A binder for this site on a glyoxalase from Cytophagia faces a mixed chemical problem. Helices and a connecting loop present acidic, basic and hydrophobic side chains close together, so covering the greasy parts risks burying a charge without a partner.

The target sequence is: MQNTLETSPAEQIQNELLRPILKSQNGLILALFRHYLTKHKFNFARSSPEDQSVFIDHTLKKDQKFKNLMIGIIVGHFSAAQWQRYAPHEEELNRRIATMLIKRIDSQKAQLMG

The starting binder is an antibody Fv, made of VH and VL: VH: QVQLQESGAELVRPGASVKLSCKASGYTFTDSHMNWVKQRPGQGLEWIGNINPSNGNTNYNQKFKDKATLTVDKSSNTAYIQLSSPTSEDSAVYYCTRLGLKNSYWGQGTTLTVSA VL: DIQLTQSPALMSASPGEKVTMTCSASSSVLLMYWYQQKPRSSPKPWIYLTDYLQSGVPARFSGSGSGTSYSLTISSMEAEDAATYYCQQDYDTQITFGGGTKLELK

Predicted complex (target, then binder):
């Protein structure tokens, strides 16, 4: 029985690999989301703050093509060894990446108003 | 809780300009566009246009751009629709509505009757 | 402007029957919304973001579709489902509604 608060493989990978990569790729993440808004003619600036958050969440959960693109950007920074650590936990870690992307974009949605 | 309270029923003569109101409460009025929708008896819903309360900018359905003028009063959280030169074809129920991606809110409608 | 065509304009169903109505867009849209309206009442939000049920909407309802083709389905008709249903889109500066599908109880 593994009873740890911070040593699970998925949590270690999240803290050691995912968080730093998300921070380093912040500019690209926002640029890609901005492009998505333009491509689909979604007027983010006319939407309420509530609707902006609803749209961000919906997009990263339901648009599989876009979700996979964004996950691929993050995972693309892995070495082969890091990929080997990630692969057994892929399903859980991809859910964590999507959640972190949603939070990151949502906390900066004011930058998407221009 | 979000509420949209519309003005009472109106009976007007053809050509007599009319102004209907919609008072919003329960949310920050300037956060969302206010939409107006027309429904003639036994007929479907027609979007007239909307207005951004924060800056007064409007978008109109081309069909209504010479008929309707949308305004807001930010101090009273009230949206207005003014109909110019009403005819019997303008007799309808007029709804104000906040159309959101998840939550949409509708007023109860104002019945406008245009009769000679 | 994106035009929405609902089909059929009028339909009826017996209790227990599966009901499907469609909404076709003149050009591709990202999301579709559905409203239920009964006589002398404001339209009620029913389905949002194409396939999410509004609070209080029975689980027998579902929405689906993408691009230009969307549908609302009732898995088993009940008497209270008799109403007019409207689809709606808002992905440009122009909001449009479909013409409505009136659903009657047999």
């Amino acid at each position: 029985m593994q009873n740890t608060l911070e040593t699970s493989p998925a949590e270690q990978i999240q803290n050691e690999l995912l968080r730093p990569i998300l921070k380093s790729q912040n500019g690209l993440i926002l640029a890609l989301f901005r492009h998505y808004l333009t491509k689909h003619k979604f007027n983010f600036a006319r939407s309420s703050p509530e609707d902006q958050s609803v749209f961000i969440d919906h997009t990263l959960k339901k648009d599989q093509k876009f979700k996979n693109l964004m996950i691929g950007i993050i995972v693309g920074h892995f070495s082969a060894a890091q990929w080997q650590r990630y692969a057994p936990h892929e399903e859980e870690l991809n859910r964590r990446i999507a959640t972190m992307l949603i939070k990151r974009i949502d906390s900066q949605k004011a930058q998407l108003m221009g | 809780q979000v509420q949209l309270q519309e003005s009472g029923a109106e009976l007007v003569r053809p050509g007599a300009s009319v102004k209907l109101s919609c008072k919003a409460s329960g949310y920050t009025f300037t956060d969302s566009h206010m939409n107006w929708v027309k429904q003639r008896p036994g007929q479907g819903l027609e979007w007239i246009g909307n207005i951004n309360p924060s800056n007064g900018n409007t978008n109109y359905n081309q069909k209504f751009k010479d008929k309707a003028t949308l305004t807001v009063d930010k101090s009273s959280n009230t949206a207005y629709i003014q109909l110019s030169s009403p005819t019997s074809e303008d007799s309808a129920v007029y709804y104000c509505t906040r159309l959101g991606l998840k939550n949409s809110y509708w007023g109860q409608g104002t019945t406008l009757t245009v009769s000679a | 402007d994106i035009q929405l065509t609902q089909s059929p304009a009028l339909m009826s169903a017996s209790p227990g029957e599966k009901v499907t109505m469609t909404c076709s867009a003149s050009s591709s849209v990202l999301l579709m919304y559905w409203y239920q309206q009964k006589p002398r009442s404001s339209p009620k939000p029913w389905i949002y973001l194409t396939d999410y049920l509004q609070s209080g909407v029975p689980a027998r309802f579902s929405g689906s579709g993408s691009g230009t083709s969307y549908s609302l389905t009732i898995s088993s008709m009940e008497a209270e489902d008799a109403a007019t249903y409207y689809c709606q889109q808002d992905y440009d500066t122009q909001i449009t509604f479909g013409g409505g599908t009136k659903l009657e109880l047999k």

Residues are numbered sequentially along each chain, not by an antibody scheme. Each trial edits the best design so far, called the reference. All structures and outcomes here are computed predictions, plausible but untested by experiment.

## Trial 1: VL position 91

Does VL Y91R improve or worsen binding to the target?

Prediction: It improves binding, and the edit enters the reference.

In CDR-L3, VL Tyr91 only grazes target His40, Lys41 and Phe42. Arginine packs against Lys41 despite their shared positive charge. Elsewhere, VL Asp90 gains a salt bridge to target Arg46 and VL Leu30 reaches target Tyr36, while VH Arg98 loses its bridge to target Glu50. The benefit may come from this wider rearrangement.

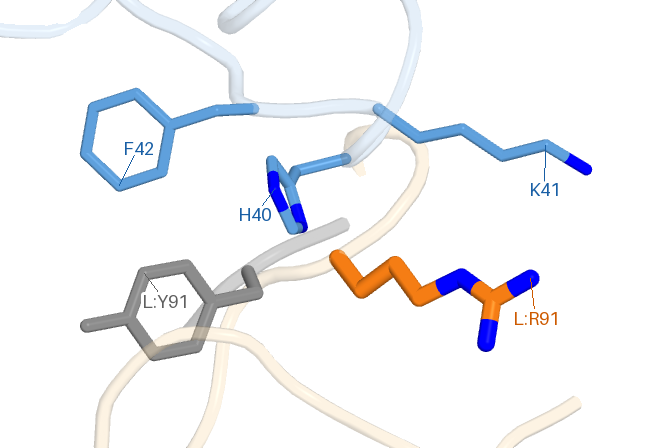
VL Y91R beside target His40, Lys41 and Phe42, with the old side chain gray, the new one orange and target residues blue. The close-ups each come from a single predicted structure, whose polar contacts are dashed; a bond that most other predictions lack is treated as absent in the text.

## Trial 2: VL position 90

Consider VL D90Q. Does it raise, lower or preserve binding?

Prediction: It lowers binding.

VL Asp90 lies against target Arg46 and pairs with its charge, whereas neutral glutamine finds no lasting contact. VH Arg98 recovers its salt bridge to target Glu50, but that apparently cannot compensate.

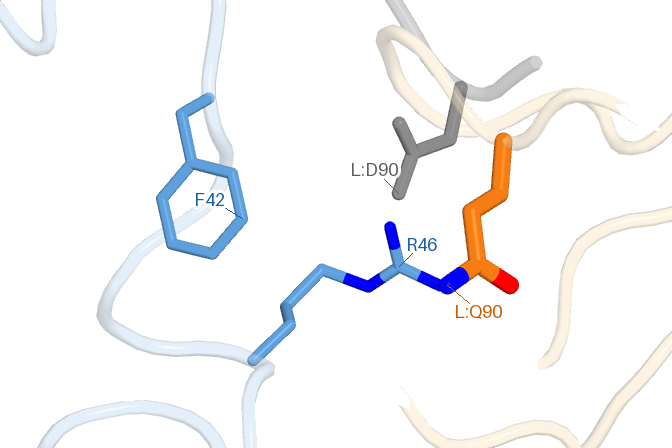
VL D90Q with target Phe42 and Arg46.

## Trial 3: VH position 33

Does VH H33E strengthen or weaken the complex?

Prediction: It weakens the complex.

VH His33, in CDR-H1, rests against target Arg46, and their backbones share a hydrogen bond. Glutamate substitutes a salt bridge, but VL Asp90 loses its own bridge to that arginine. The two acids may be competing for one partner.

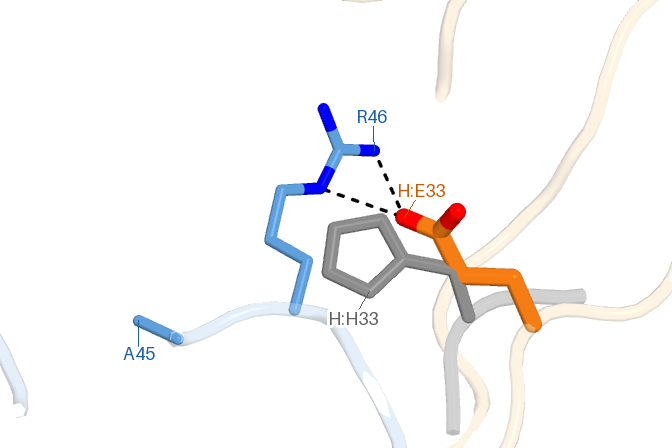
VH H33E with target Ala45 and Arg46.

## Trial 4: VH position 32

Can you order VH S32K without worrying about losing binding?

Prediction: No, binding likely drops sharply.

VH Ser32 sits at the very edge of contact with target Arg46, Ser47 and Ser48. With lysine, the binder cannot be placed reliably, so there are no new contacts to read. A long, positive side chain may fit poorly so near that arginine.

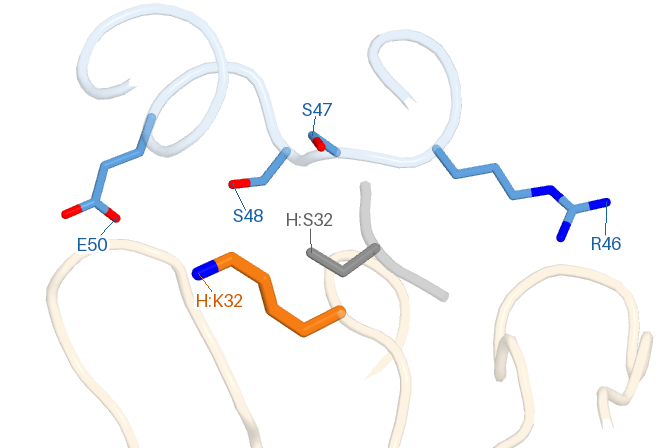
VH S32K with target Arg46, Ser47, Ser48 and Glu50.

## Trial 5: VL position 48

Does the VL Y48I variant bind more tightly than the reference?

Prediction: No, much less tightly.

This framework tyrosine only brushes target Val54, and isoleucine keeps no consistent contact. VH Lys102 even gains a salt bridge to target Glu50, so the contacts do not explain the loss. Perhaps the ring supports the neighbouring binding loops.

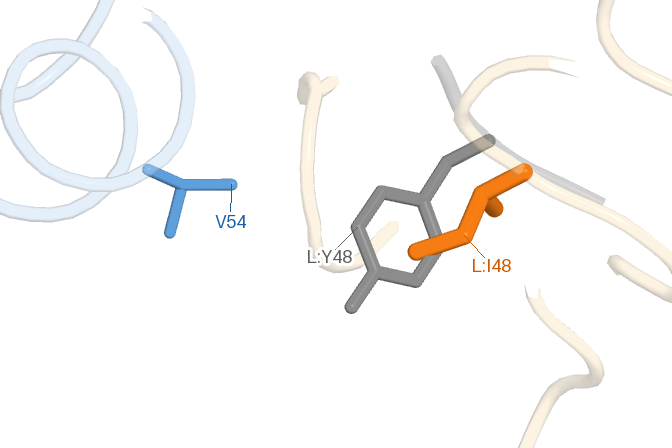
VL Y48I with target Val54.

## Trial 6: VH position 32

Can you tell whether VH S32Y improves or worsens binding?

Prediction: It worsens binding.

Tyrosine reaches farther than serine, packing against target Ser48 and hydrogen bonding to Glu50. However, the binder shifts, and VL loses its salt bridge to target Arg46 and hydrogen bonds to target Lys41 and His58. Together with the lysine result, this suggests that the position suits a small residue.

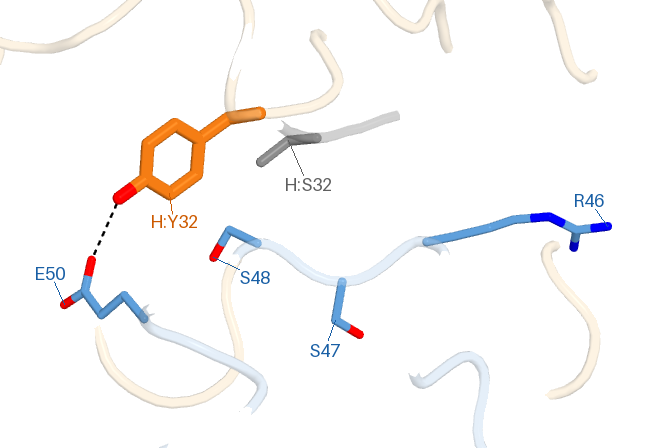
VH S32Y with target Arg46, Ser47, Ser48 and Glu50.

## Trial 7: VH position 100

Consider VH G100Y. Does binding rise, fall or hold?

Prediction: It falls steeply.

VH Gly100, in CDR-H3, lightly touches target Arg46, Ser47 and Asp51. The tyrosine variant yields no trustworthy arrangement of the complex, possibly because a bulky ring cannot fit against this stretch of the target.

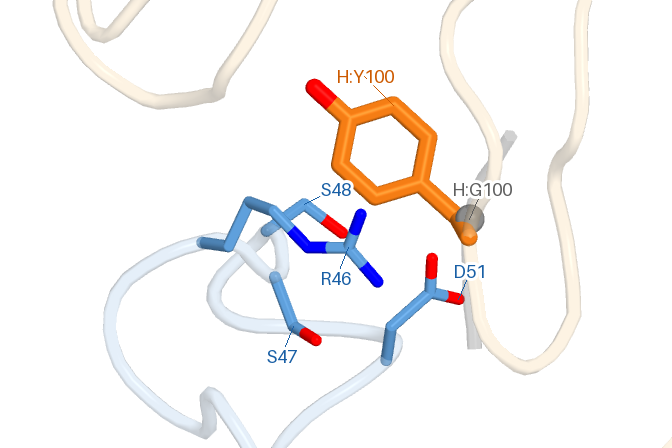
VH G100Y with target Arg46, Ser47, Ser48 and Asp51.

## Trial 8: VH position 101 and VL position 31

Does VH L101P/VL L31Y strengthen or weaken the complex?

Prediction: The pair weakens it.

VH Leu101 packs against target Phe42, Ser47, Asp51 and Phe55, with backbone hydrogen bonds to Ser47 and Asp51. Proline, which has no backbone NH, loses those bonds and the Phe42 contact. In CDR-L1, VL Tyr31 keeps leucine's contact with target Phe55 but leaves Phe42, hydrogen bonding to His58 and Thr59 instead. Uncovering Phe42 may be costly, though this trial alone cannot assign the loss to either edit.

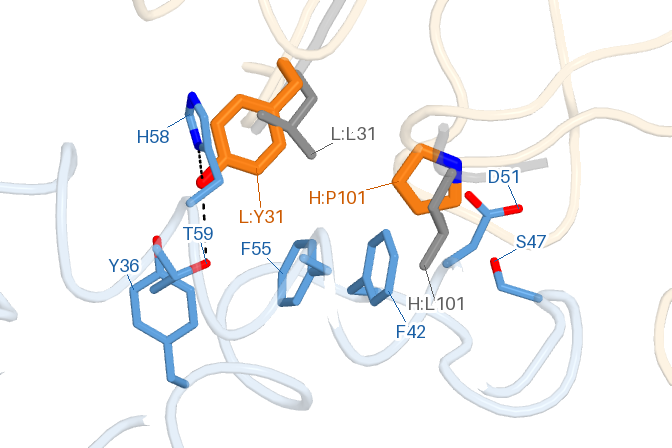
VH L101P/VL L31Y with target Tyr36, Phe42, Ser47, Asp51, Phe55, His58 and Thr59.

## Trial 9: VL position 90

Can you order VL D90Y and expect to keep binding intact?

Prediction: No, binding likely drops.

Like aspartate, tyrosine lies against target Arg46, but it cannot form the salt bridge. VL Leu49 also loses its backbone hydrogen bond to target His58. Packing alone seems a poor substitute for the small acid.

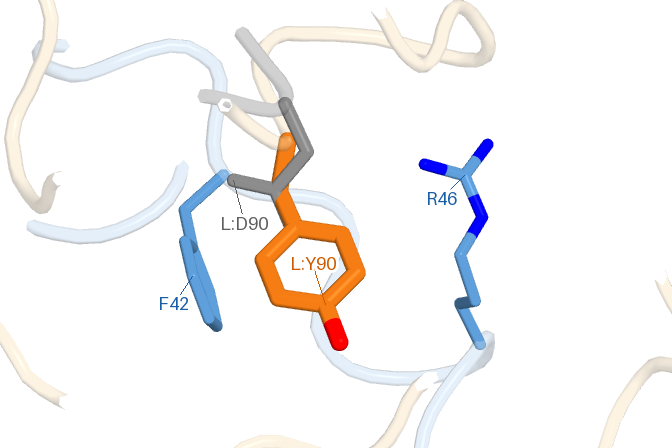
VL D90Y with target Phe42 and Arg46.

## Trial 10: VH position 101

Does the variant with VH L101P alone bind more tightly than the reference?

Prediction: Yes, more tightly, and it becomes the reference.

Proline again gives up leucine's backbone hydrogen bonds, but now retains its packing, including target Phe42. VH Asn103 gains contact with target Asp51, and VL Tyr52 hydrogen bonds to target His58. VL Asp90 trades its salt bridge with target Arg46 for a backbone hydrogen bond. Proline may stiffen the loop usefully, and the comparison points to VL L31Y as the liability in trial 8.

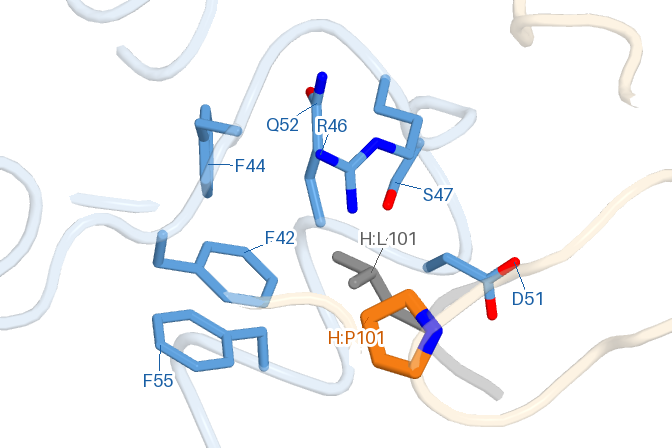
VH L101P with target Phe42, Phe44, Arg46, Ser47, Asp51, Gln52 and Phe55.

## Trial 11: VL position 90

On this new reference, does VL D90Q improve or worsen binding?

Prediction: It worsens binding greatly.

VL Asp90 now holds target Arg46 only through a backbone hydrogen bond, so its side chain might look dispensable. Yet glutamine leaves the model unsure where the binder sits. Aspartate's charge or short reach may matter beyond its visible contacts.

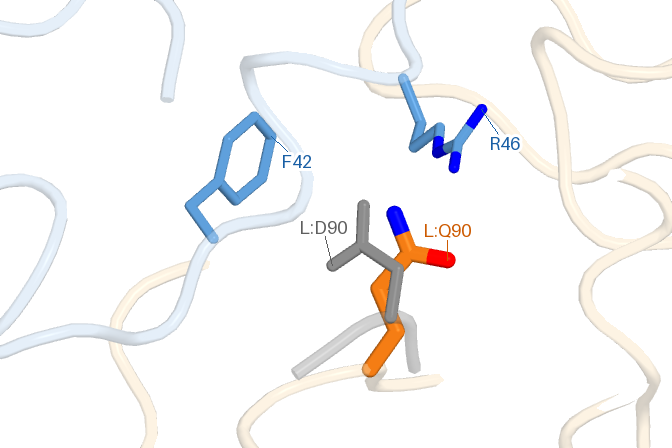
VL D90Q near target Phe42 and Arg46.

## Trial 12: VH positions 100 and 101

Consider VH G100D/P101I. Does it raise, lower or preserve binding?

Prediction: It raises binding, and both edits are carried forward.

Where glycine made little contact, VH Asp100 hydrogen bonds to target Ser47 and Ser48, although it approaches the like-charged target Asp51. VH Ile101 lacks proline's packing on target Phe42 and Ser47, but keeps Asp51 and Phe55 and restores a backbone hydrogen bond to Asp51. VL Asp90 regains its salt bridge to target Arg46. This polar network plausibly outweighs the repulsion, but neither edit can be credited separately.

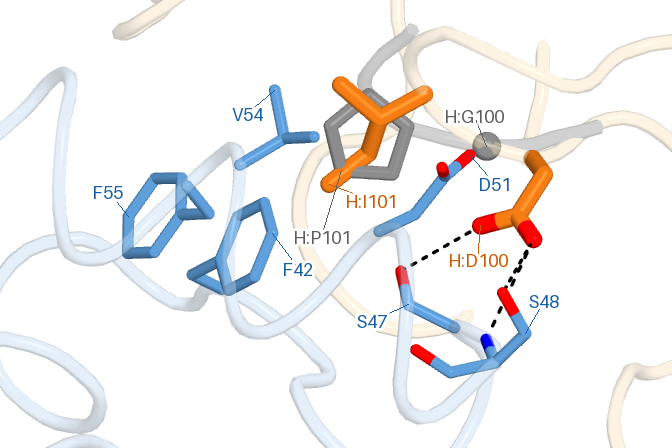
VH G100D/P101I with target Phe42, Ser47, Ser48, Asp51, Val54 and Phe55.

## Trial 13: VH position 102

Does VH K102S strengthen or weaken the complex?

Prediction: It weakens the complex severely.

Serine keeps lysine's contact with target Val54 and its backbone hydrogen bond to Asp51, and adds another bond to Asp51. Despite further gains elsewhere, VH Asp31, Arg98 and Asp100 lose interactions with target Pro49, Ser48 and Ser47, respectively. A loosened grip there may contribute, though the contacts do not clearly explain so large a drop.

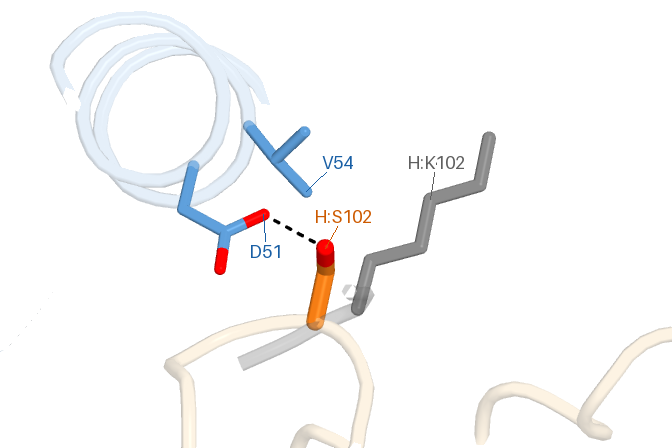
VH K102S with target Asp51 and Val54.

## Trial 14: VH position 103 and VL position 51

Can you order VH N103Y/VL D51S without worrying about losing binding?

Prediction: Yes, binding should hold about steady. The reference stays unchanged.

VH Tyr103 replaces asparagine's side-chain hydrogen bonds to target Glu50 and Asp51 with packing, keeping the backbone bond to Asp51. In CDR-L2, VL Ser51 gives up the salt bridge to target Lys62. Both edits may be tolerated, or their effects may cancel.

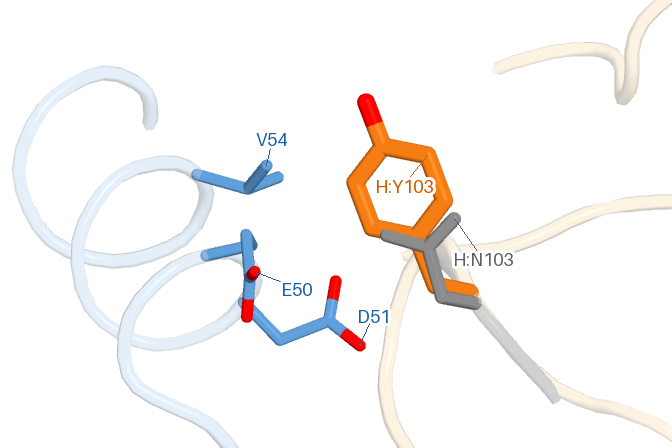
VH N103Y with target Glu50, Asp51 and Val54.

## Trial 15: VL positions 90 and 91

Does the VL D90Q/R91D variant bind more tightly than the reference?

Prediction: No, less tightly.

The acid moves one place along the loop. Both new residues hydrogen bond to target Arg46, but the VL Asp90 salt bridge disappears, as does the packing of VL Arg91 against target Lys41. Either loss could be responsible.

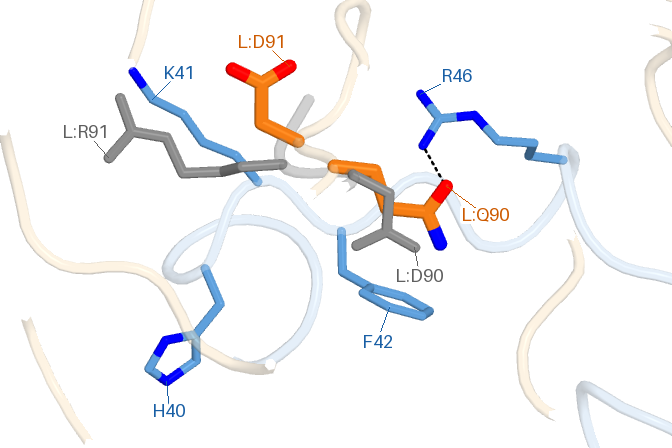
VL D90Q/R91D with target His40, Lys41, Phe42 and Arg46.

## Trial 16: VH position 33

Can you tell whether VH H33Y improves or worsens binding?

Prediction: Neither; it looks neutral and is not carried forward.

Tyrosine preserves histidine's packing and backbone hydrogen bond with target Arg46. Set beside the glutamate result, this suggests that a flat ring suits the position.

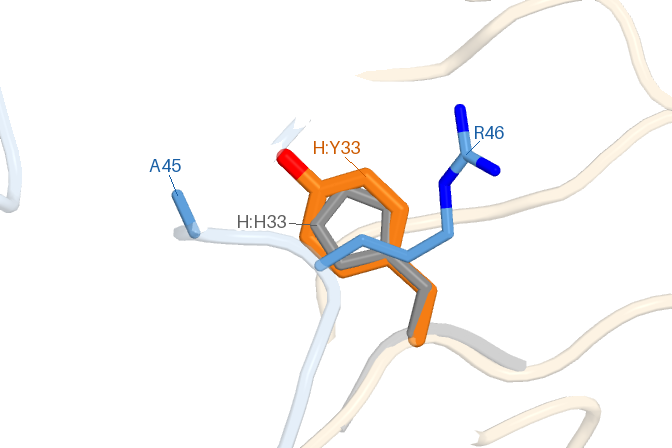
VH H33Y with target Ala45 and Arg46.

## What the target asks of a binder

The best design comes from trial 12 and is predicted to bind far better than the start, from which it differs by VH G100D/L101I and VL Y91R.

Its sequence is: VH: QVQLQESGAELVRPGASVKLSCKASGYTFTDSHMNWVKQRPGQGLEWIGNINPSNGNTNYNQKFKDKATLTVDKSSNTAYIQLSSPTSEDSAVYYCTRLDIKNSYWGQGTTLTVSA VL: DIQLTQSPALMSASPGEKVTMTCSASSSVLLMYWYQQKPRSSPKPWIYLTDYLQSGVPARFSGSGSGTSYSLTISSMEAEDAATYYCQQDRDTQITFGGGTKLELK

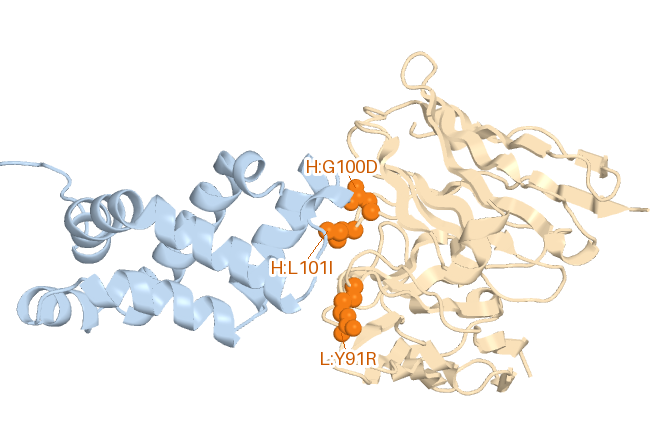
The whole final complex, with the target pale blue, the binder pale orange and side chains that differ from the start as orange spheres.

The predictions favor surrounding target Arg46 with aspartate at VL 90 and a ring at VH 33, while arginine at VL 91 packs against target Lys41. In CDR-H3, they favor VH Asp100 and Ile101 together, hydrogen bonding to target Ser47, Ser48 and Asp51, with VH Lys102 retained against target Val54. Aliphatic side chains at VH 101, VL 30 and VL 31 cover target Phe55.

They disfavor large residues at VH 32, tyrosine at VH 100 and probably at VL 31, glutamate at VH 33, serine at VH 102, isoleucine in place of framework VL Tyr48, and neutral replacements for VL Asp90. Like charges can be tolerated at this site, but a new salt bridge or hydrogen bond should always be weighed against the contacts it displaces.